An isoleucine flanked by arginines marks the helical part of this binding site, and a histidine-rich stretch runs alongside it. The target is a DUF5615 domain-containing protein from the PVC group of bacteria, possibly just one domain of it.

The target's sequence is: MKKVLIDECLPRRLIRDLHHYHVSTVPQRGWAGKKDSELLELASAEFDVFVTLDSNLAFQQNVSLLSLGIVVMHVKSSRYESLQPLIPSLVSTIENSVPGTVSDIG

The starting design, an 87-residue minibinder, is: YFEKLLERFNEEGFSIIYESEDTLAVEFEGFEVVIQREEDGRYVVYIFDEDDEDLTKKLVKKIKKILGSENLHIYKIDDDDNFKKLV

Computed backbone of the complex, before any changes:
């Protein structure tokens, strides 16, 4: 069973759509406001997949050294309605995610 | 972790949507509830409903009855993504 961490800018309602996985959010872990490198190190210790809107995060960090797979959602808005069309792709991408890789959807 | 509890959820009127080792999704009267067991033994429960305070209170009571009151955290998430801790 994959453990999924959802970045703080993403809507918590995604937890319902991702009920196939064990899902936590960055604020629930008390990790809101941490720097990208610190966040990824913490996430790598406990999670298999990190879902974010921040495409620069994967580019600025050496993701290949992490035990974490990163999924970047490309949307015009972080509102749930903008994310809904991508949810089937999100689920498929999470299922096929590999440690140390970045996957882009949208 | 949930295998032992499935019968209790059914007895309280829940339908099982999805079950795994550490995650349970159930439905009660049209409302979806996601339940996750953490490695430290805590249950974290998410209720996705916004407009029925009486039903929400009923769900909280049933969940406490099934899972116990200790190490239980219940959150409500509404359609506007407002996040409220109930337990």
């Amino acid at each position: 069973m994959k453990k999924v961490l959802i970045d703080e800018c993403l809507p918590r309602r995604l937890i319902r759509d991702l009920h196939h996985y064990h899902v936590s959010t960055v604020p629930q872990r008390g990790w809101a406001g941490k720097k990208d490198s610190e966040l990824l190190e913490l996430a790598s210790a406990e999670f298999d997949v990190f879902v974010t809107l921040d495409s620069n995060l994967a580019f600025q960090q050496n993701v290949s050294l992490l035990s974490l797979g990163i999924v970047v959602m490309h949307v015009k808005s972080s509102r749930y309605e903008s994310l809904q069309p991508l949810i089937p792709s999100l689920v498929s991408t999470i299922e096929n995610s590999v440690p140390g890789t970045v996957s882009d959807i949208g | 972790y949930f295998e032992k509890l499935l019968e209790r959820f059914n007895e309280e009127g829940f339908s099982i949507i999805y079950e795994s080792e550490d995650t349970l999704a159930v439905e009660f009267e049209g409302f979806e509830v996601v339940i996750q067991r953490e490695e430290d033994g805590r249950y974290v429960v998410y209720i996705f409903d916004e407009d029925d305070e009486d039903l929400t209170k009923k769900l909280v009571k049933k969940i406490k009855k099934i899972l116990g009151s200790e190490n239980l955290h219940i959150y409500k998430i509404d359609d506007d993504d407002n996040f409220k801790k109930l337990v």

Every structure and outcome here is predicted by computation, and none is measured. The binder presents a beta sheet and nearby loops to the site. Each round mutates the reference, meaning the best design so far, and is judged against it.

What does F48L do to the starting design? F48, on the binder's fourth strand, rests against the target's I15 and R16.

Predicted affinity falls sharply, and the starting design remains the reference. The model finds no reliable placement for the variant. Leucine is hydrophobic too, but it probably cannot replace a flat ring that covers an isoleucine while lying along an arginine.

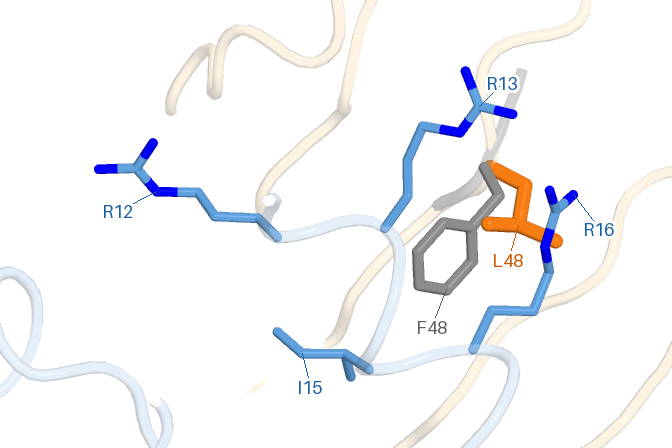
F48L overlaid on the earlier pose near R12, R13, I15 and R16, with the old side chain gray, the new one orange and target residues blue. In every panel, a dashed line is a polar contact in that particular model; the discussion ignores those that don't recur across predictions.

How about D79T? This loop aspartate forms a salt bridge with the target's R13 and hydrogen-bonds to it through its own backbone.

Predicted binding is about the same, so the mutation is not kept. Threonine only grazes R13, which suggests that this charge pair is dispensable, perhaps because water competes for it.

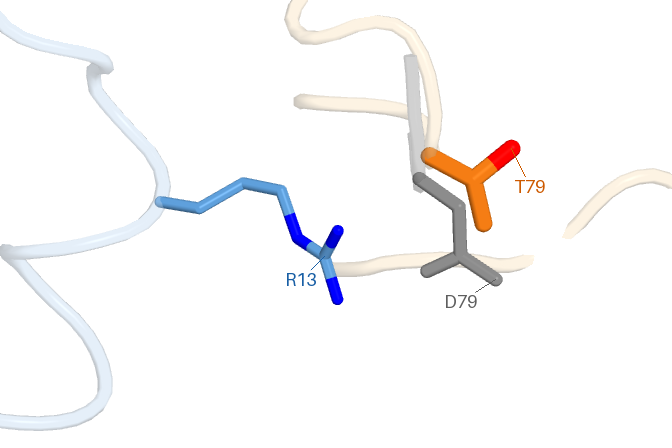
D79T beside the target's R13.

What comes of T23V/F83M? T23, on the second strand, brushes the target's H19, Y21 and H22, while F83, on the sixth, lies against its R12 and Q28.

The variant is more likely to bind, by the model, and becomes the reference. The new valine packs against the target's H22, which the binder's D22 stops touching, and M83 keeps only R12. Trading a hydroxyl for a methyl may suit the histidine's ring face, but either mutation could be responsible.

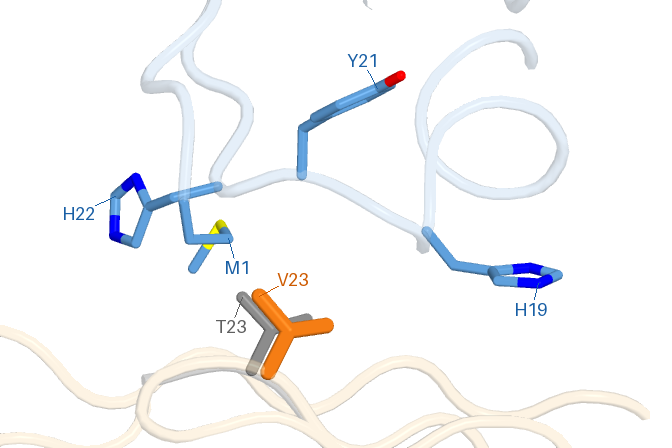
T23V among the target's M1, H19, Y21 and H22.

Does K57R matter? K57 sits in the binder's second helix and has no lasting contact with the target.

Predicted affinity holds level, and the lysine stays. Arginine keeps the same charge and makes no steady contact either.

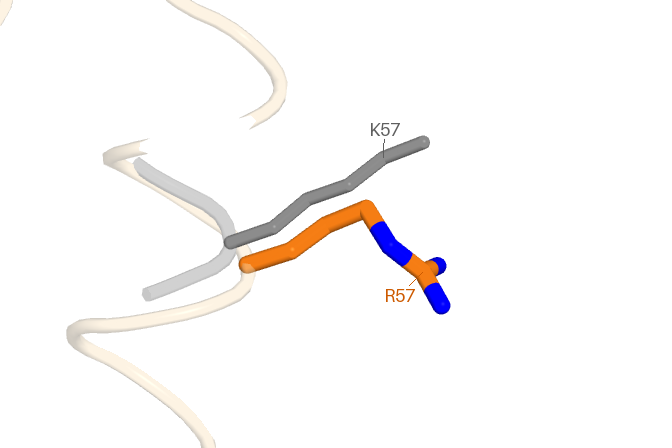
K57R, with no target residue near enough to show.

What happens with E38Q/Y46F/I77R/D79K? On the binder's sheet, E38 hydrogen-bonds to the target's H22, Y46 covers I15 and hydrogen-bonds to Q28, and I77 leans on R12 and R13. D79 pairs with the target's R13.

Predicted binding is far weaker, and the reference stands. No dependable complex emerges. Placing new positive charges beside the target's arginines is a plausible cause, though the loss of the tyrosine hydroxyl or of E38's charge may contribute.

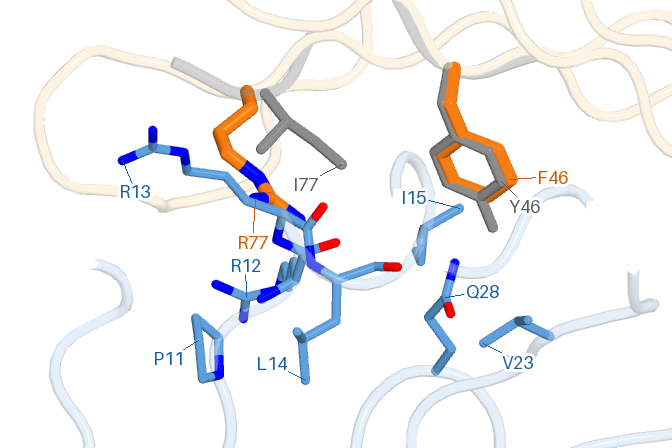
I77R and Y46F overlaid on the earlier pose, near the target's R12, R13, I15 and Q28.

And K4R/Y18H/E39D/D80E? Y18, on the first strand, packs against the target's H19 and H20 and hydrogen-bonds to the H20 backbone. The loop residue E39 forms a salt bridge with the target's K3, while the binder's K4 and D80 have no steady partners there.

Predicted affinity rises, and all four mutations carry forward. H18 still meets both histidines, without the hydrogen bond, and D39 preserves the salt bridge. R4 and E80 make no steady contact. These conservative swaps add no interaction that would explain the gain.

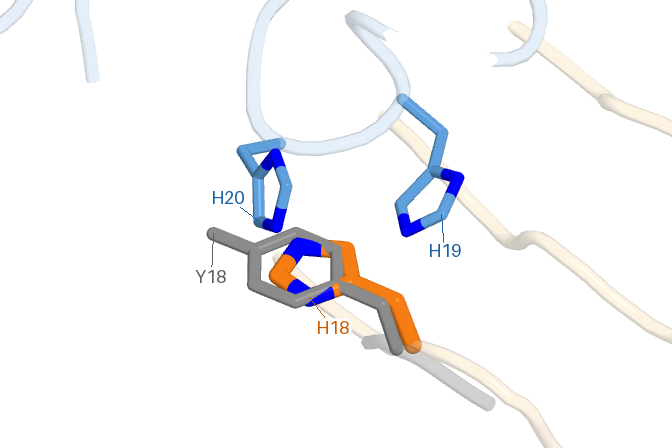
Y18H against the target's H19 and H20.

How does Q36I/E38F/D39E/F48M fare? Q36, on the third strand, touches the target's H22 and hydrogen-bonds to the backbone of its V23. E38 bonds to that same histidine, D39 pairs with the target's K3, and F48 covers its I15 and R16.

By the model, this design is much less likely to bind, and it is dropped. Its position on the target is uncertain. Hydrophobic side chains at 36 and 38 cannot supply the hydrogen bonds, and the ring at 48 is gone too, so there are several suspects.

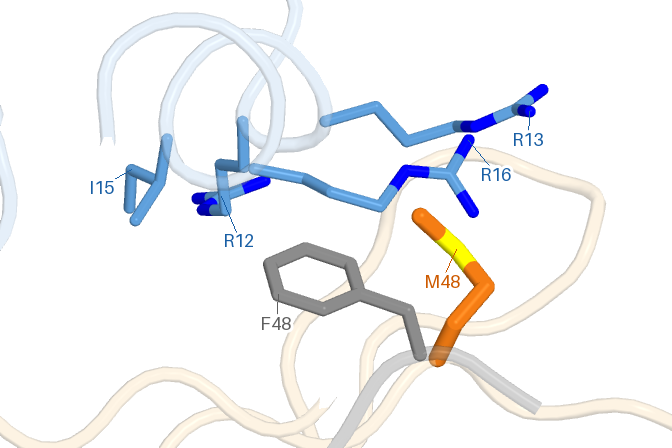
F48M overlaid on the earlier pose, near the target's R12, R13, I15 and R16.

What follows from F48T/D81P? F48 lies over the target's I15 and R16. D81, on the sixth strand, nestles against the target's P11 and R12, forms a salt bridge with R12 and hydrogen-bonds to the backbone of R12 and R13.

Predicted affinity drops steeply, so neither mutation is kept. T48 scarcely reaches R16, and P81 retains only a hydrogen bond from its backbone to R12. The binder's I77 and M83 now meet I15, apparently without compensating. Aspartate suits the exposed backbone NH groups at the start of a helix, so its loss may compound that of the ring.

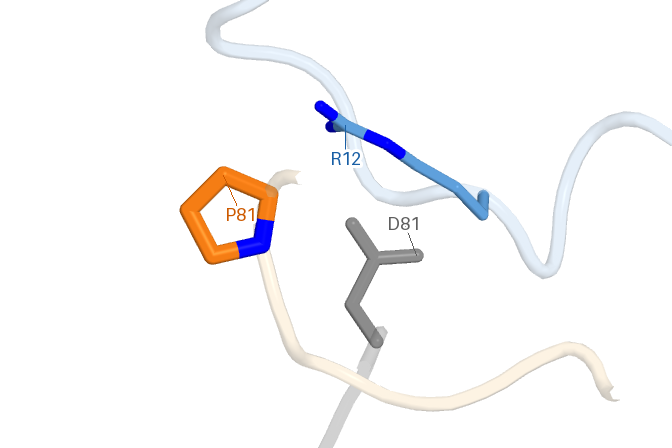
D81P beside the target's R12, with the old binder overlaid on the new pose.

What about H18P/D22N/V23L/A25H? These line the binder's first two strands and the loop between them. H18 touches the target's H19 and H20, D22 its M1, V23 its M1 and H22, and A25 its H19.

The set gives much weaker predicted binding and is discarded. P18 and N22 lose steady contact, L23 shifts to the target's M1, H20 and Y21, and H25 hardly meets H19. The binder's E32 and V34 also let go of H19. New polar contacts form elsewhere, including a salt bridge from E32 to the target's R16, but the disturbed fit around H19 seems to outweigh them.

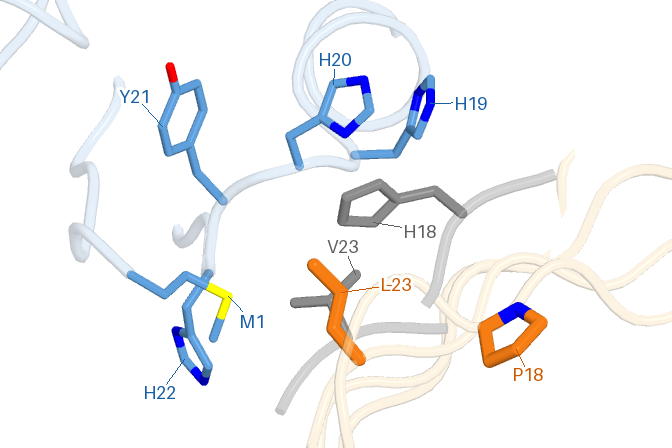
V23L and H18P near the target's M1, H19, H20, Y21 and H22.

What is the effect of Y43L? Y43 belongs to the fourth strand and makes no persistent contact with the target.

Predicted binding is stronger, and this variant takes over as the reference. Leucine has no steady target contact either. An effect on the binder's own fold is possible, but the contacts offer no explanation.

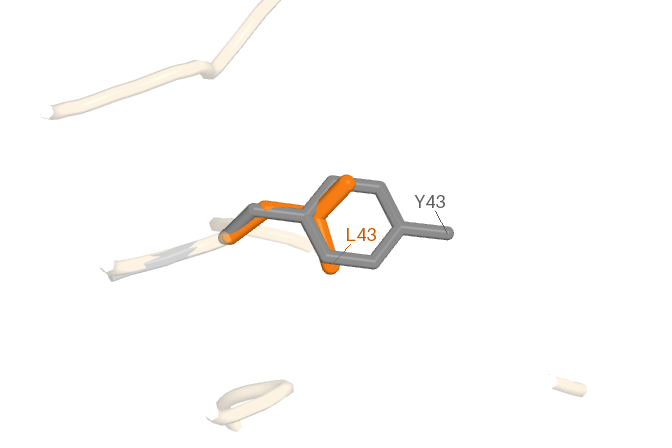
Y43L, with no target residue close enough to draw.

Where does V23H lead? The binder's valine packs against the target's M1 and H22.

Predicted affinity falls a long way, and valine stays. The histidine instead touches the target's H19 and hydrogen-bonds to the Y21 backbone, while the binder's V34 loses H19. Leucine here also came with the loss of that contact, so a larger side chain may push this region out of register.

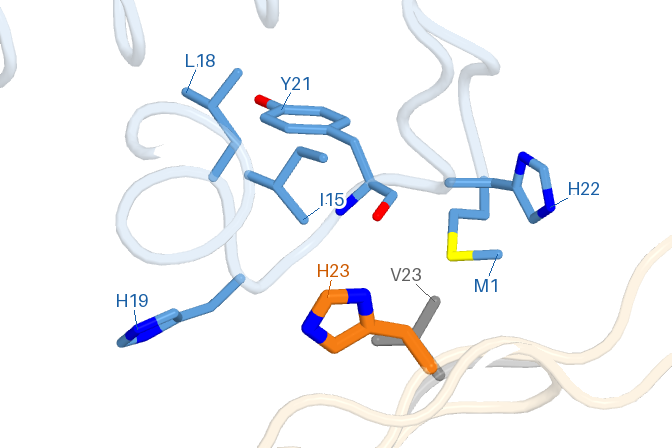
V23H near the target's M1, H19, Y21 and H22.

What does the model make of F48Y? The phenylalanine sits against the target's I15 and R16.

It finds the variant far less likely to bind, and the reference is unchanged. No convincing arrangement appears, although only a hydroxyl has been added, which may lack room or a partner. Together with the leucine result, this suggests that both the ring and its exact size matter.

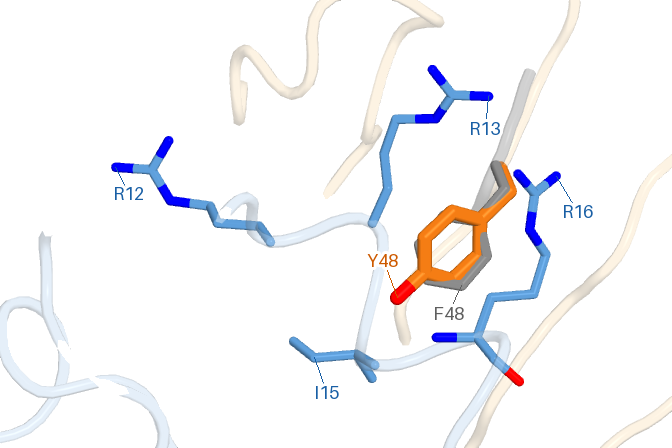
F48Y overlaid on the earlier pose, near the target's R12, R13, I15 and R16.

How does E32D turn out? E32, on the third strand, lies along the target's R16 and hydrogen-bonds to its H19.

Predicted affinity barely moves, so glutamate remains. The shorter aspartate gives up H19 and forms a salt bridge with R16, while the binder's V34 moves from the target's H19 to its I15. The exchange appears roughly even.

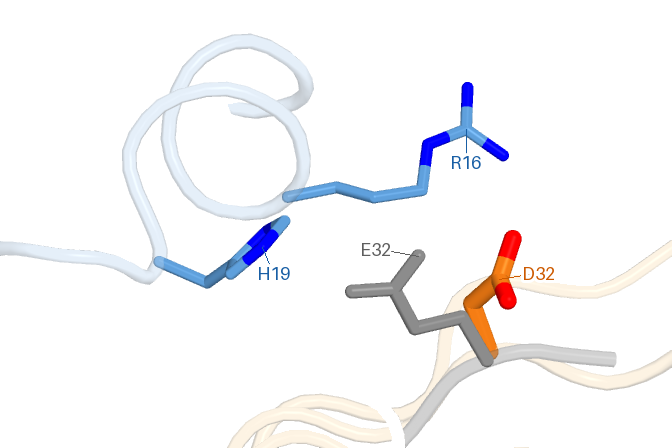
E32D beside the target's R16 and H19.

And E32K, at the same glutamate next to the target's R16 and H19?

Predicted binding is much weaker, and the mutation is rejected. The model cannot place the binder with confidence. Since either acid serves here, repulsion between lysine and R16 is the likely reason.

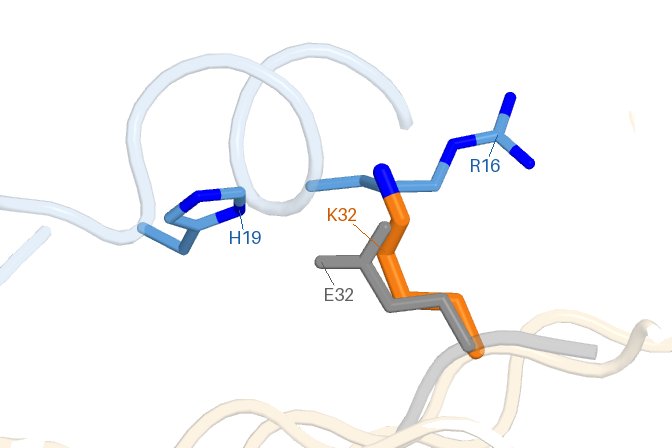
E32K overlaid on the earlier pose, beside the target's R16 and H19.

What does E32D/I66V bring? E32 contacts the target's R16 and H19, whereas I66, in the binder's second helix, has no regular target contact.

The pair is about as likely to bind as the reference, by the model, and is not adopted. D32 again bridges to R16, and the binder's V34 again loses H19. V66 stays off the interface and seems to add nothing.

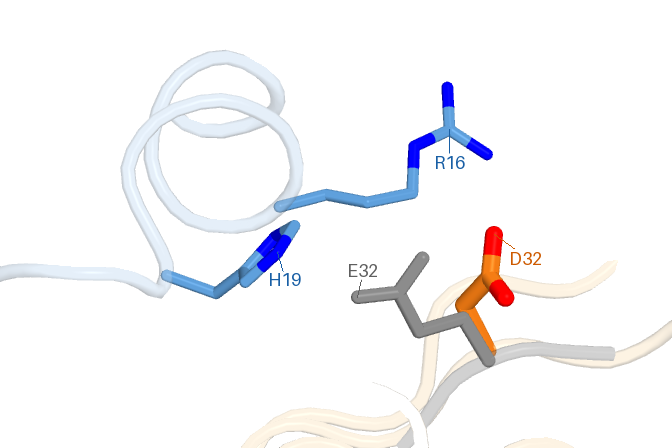
E32D with the target's R16 and H19.

What results from A25I/E32L/F48L/M83Q? A25 touches the target's H19, E32 its R16 and H19, F48 its I15 and R16, and M83 its R12.

Predicted affinity plunges, and the reference holds. No trustworthy binding geometry is found. F48L did comparable harm alone and could account for this, leaving the other mutations hard to judge.

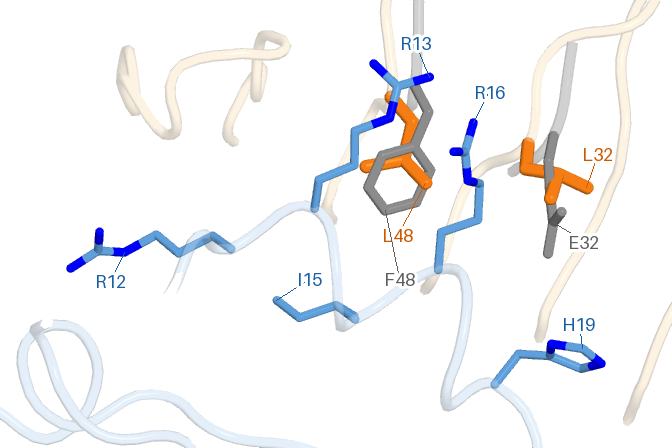
F48L and E32L near the target's R12, R13, I15, R16 and H19.

How about D22W/V34L/Q36K/E38Q? D22 touches the target's M1, and V34 its H19. Q36 and E38 both meet the target's H22, with Q36 also bonding to the backbone of its V23.

Far weaker predicted binding rules the set out. The binder has no well-defined placement. Added bulk and altered hydrogen bonding along the histidine stretch could both be at fault.

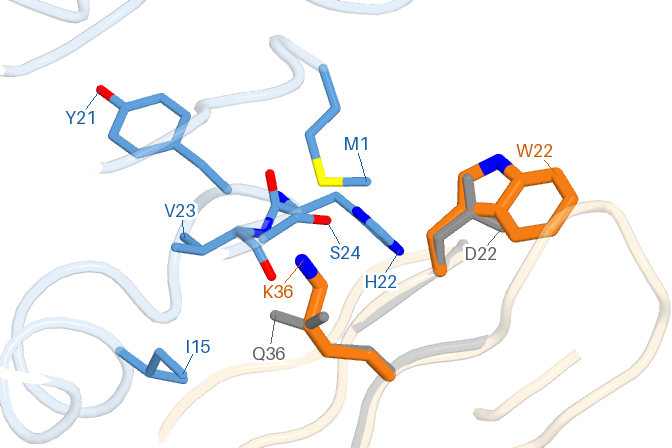
Q36K and D22W overlaid on the earlier pose, near the target's M1, Y21, H22 and V23.

Does Y1M make a difference? The binder's first residue has no stable contact with the target.

Predicted affinity rises, making this the new reference. Methionine makes no steady contact either, so the interface does not account for the gain.

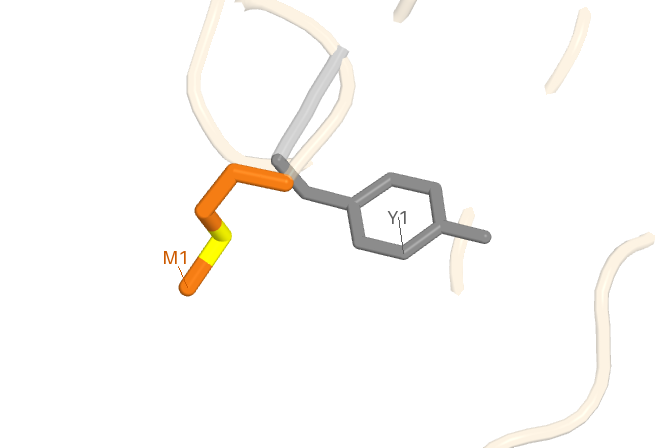
Y1M, with no target residue within drawing range.

What happens with V34M/Y46F/D49Y/I77Y? V34 touches the target's H19, Y46 its I15 and Q28, and I77 its R12. The loop residue D49 forms salt bridges with the target's R13 and R16.

The design is much less likely to bind, by the model, and is set aside. Its docking is uncertain. Removing an acid from between arginines may be costly, as may the added bulk or the missing hydroxyl at 46, but no mutation is tested alone.

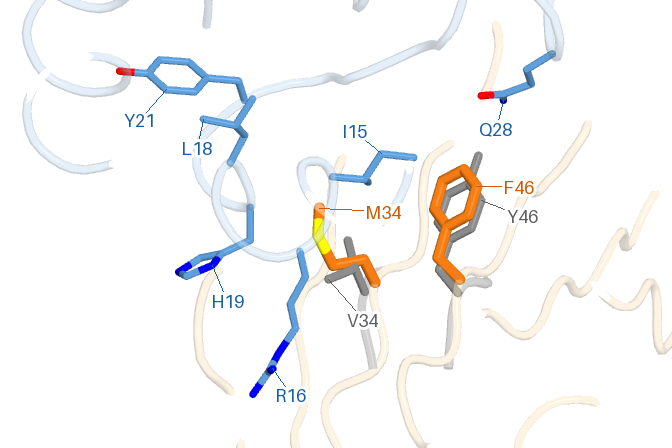
V34M and Y46F near the target's I15, R16, H19 and Q28.

Which design comes out best? It carries Y1M/K4R/Y18H/T23V/E39D/Y43L/D80E/F83M, has a confidently modelled interface, and shows far stronger predicted binding than the start.

Its sequence is: MFERLLERFNEEGFSIIHESEDVLAVEFEGFEVVIQREDDGRLVVYIFDEDDEDLTKKLVKKIKKILGSENLHIYKIDDEDNMKKLV

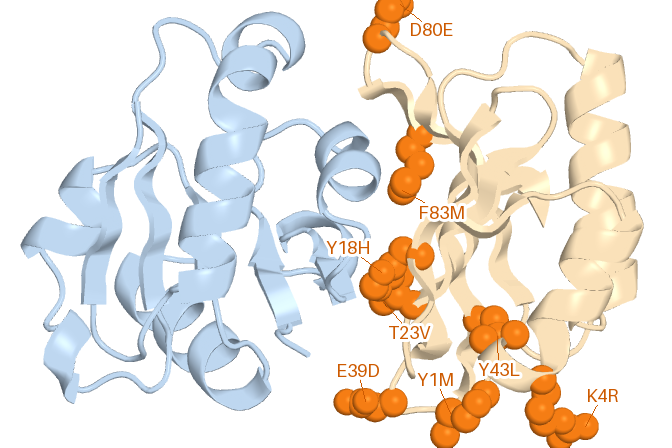
The final complex, with the target pale blue, the binder pale orange and side chains changed from the start as orange spheres.

What does this target want from a binder? At the target's helix, the predictions favor phenylalanine at binder position 48, covering I15 and reaching R13 and R16. Around it they favor acids: glutamate or aspartate at 32 and, on less direct evidence, D49 and D81. The acid at 79 is optional. Y46 adds a ring against the target's I15 and a hydroxyl for Q28, while I77 and M83 pack against its R12.

Along the histidine stretch, the predictions favor compact side chains at binder positions 23, 25 and 34, with a ring at 18. Polar Q36 and E38 serve the target's H22 and nearby backbone, and an acid at 39 meets its K3. Most of these preferences are inferred from contacts and grouped mutations.

The changes to avoid, by the model, are replacing F48, even with tyrosine, putting positive charge opposite the arginines, and crowding the target's H19. Positions off the interface can also raise predicted affinity, for reasons the contacts do not reveal.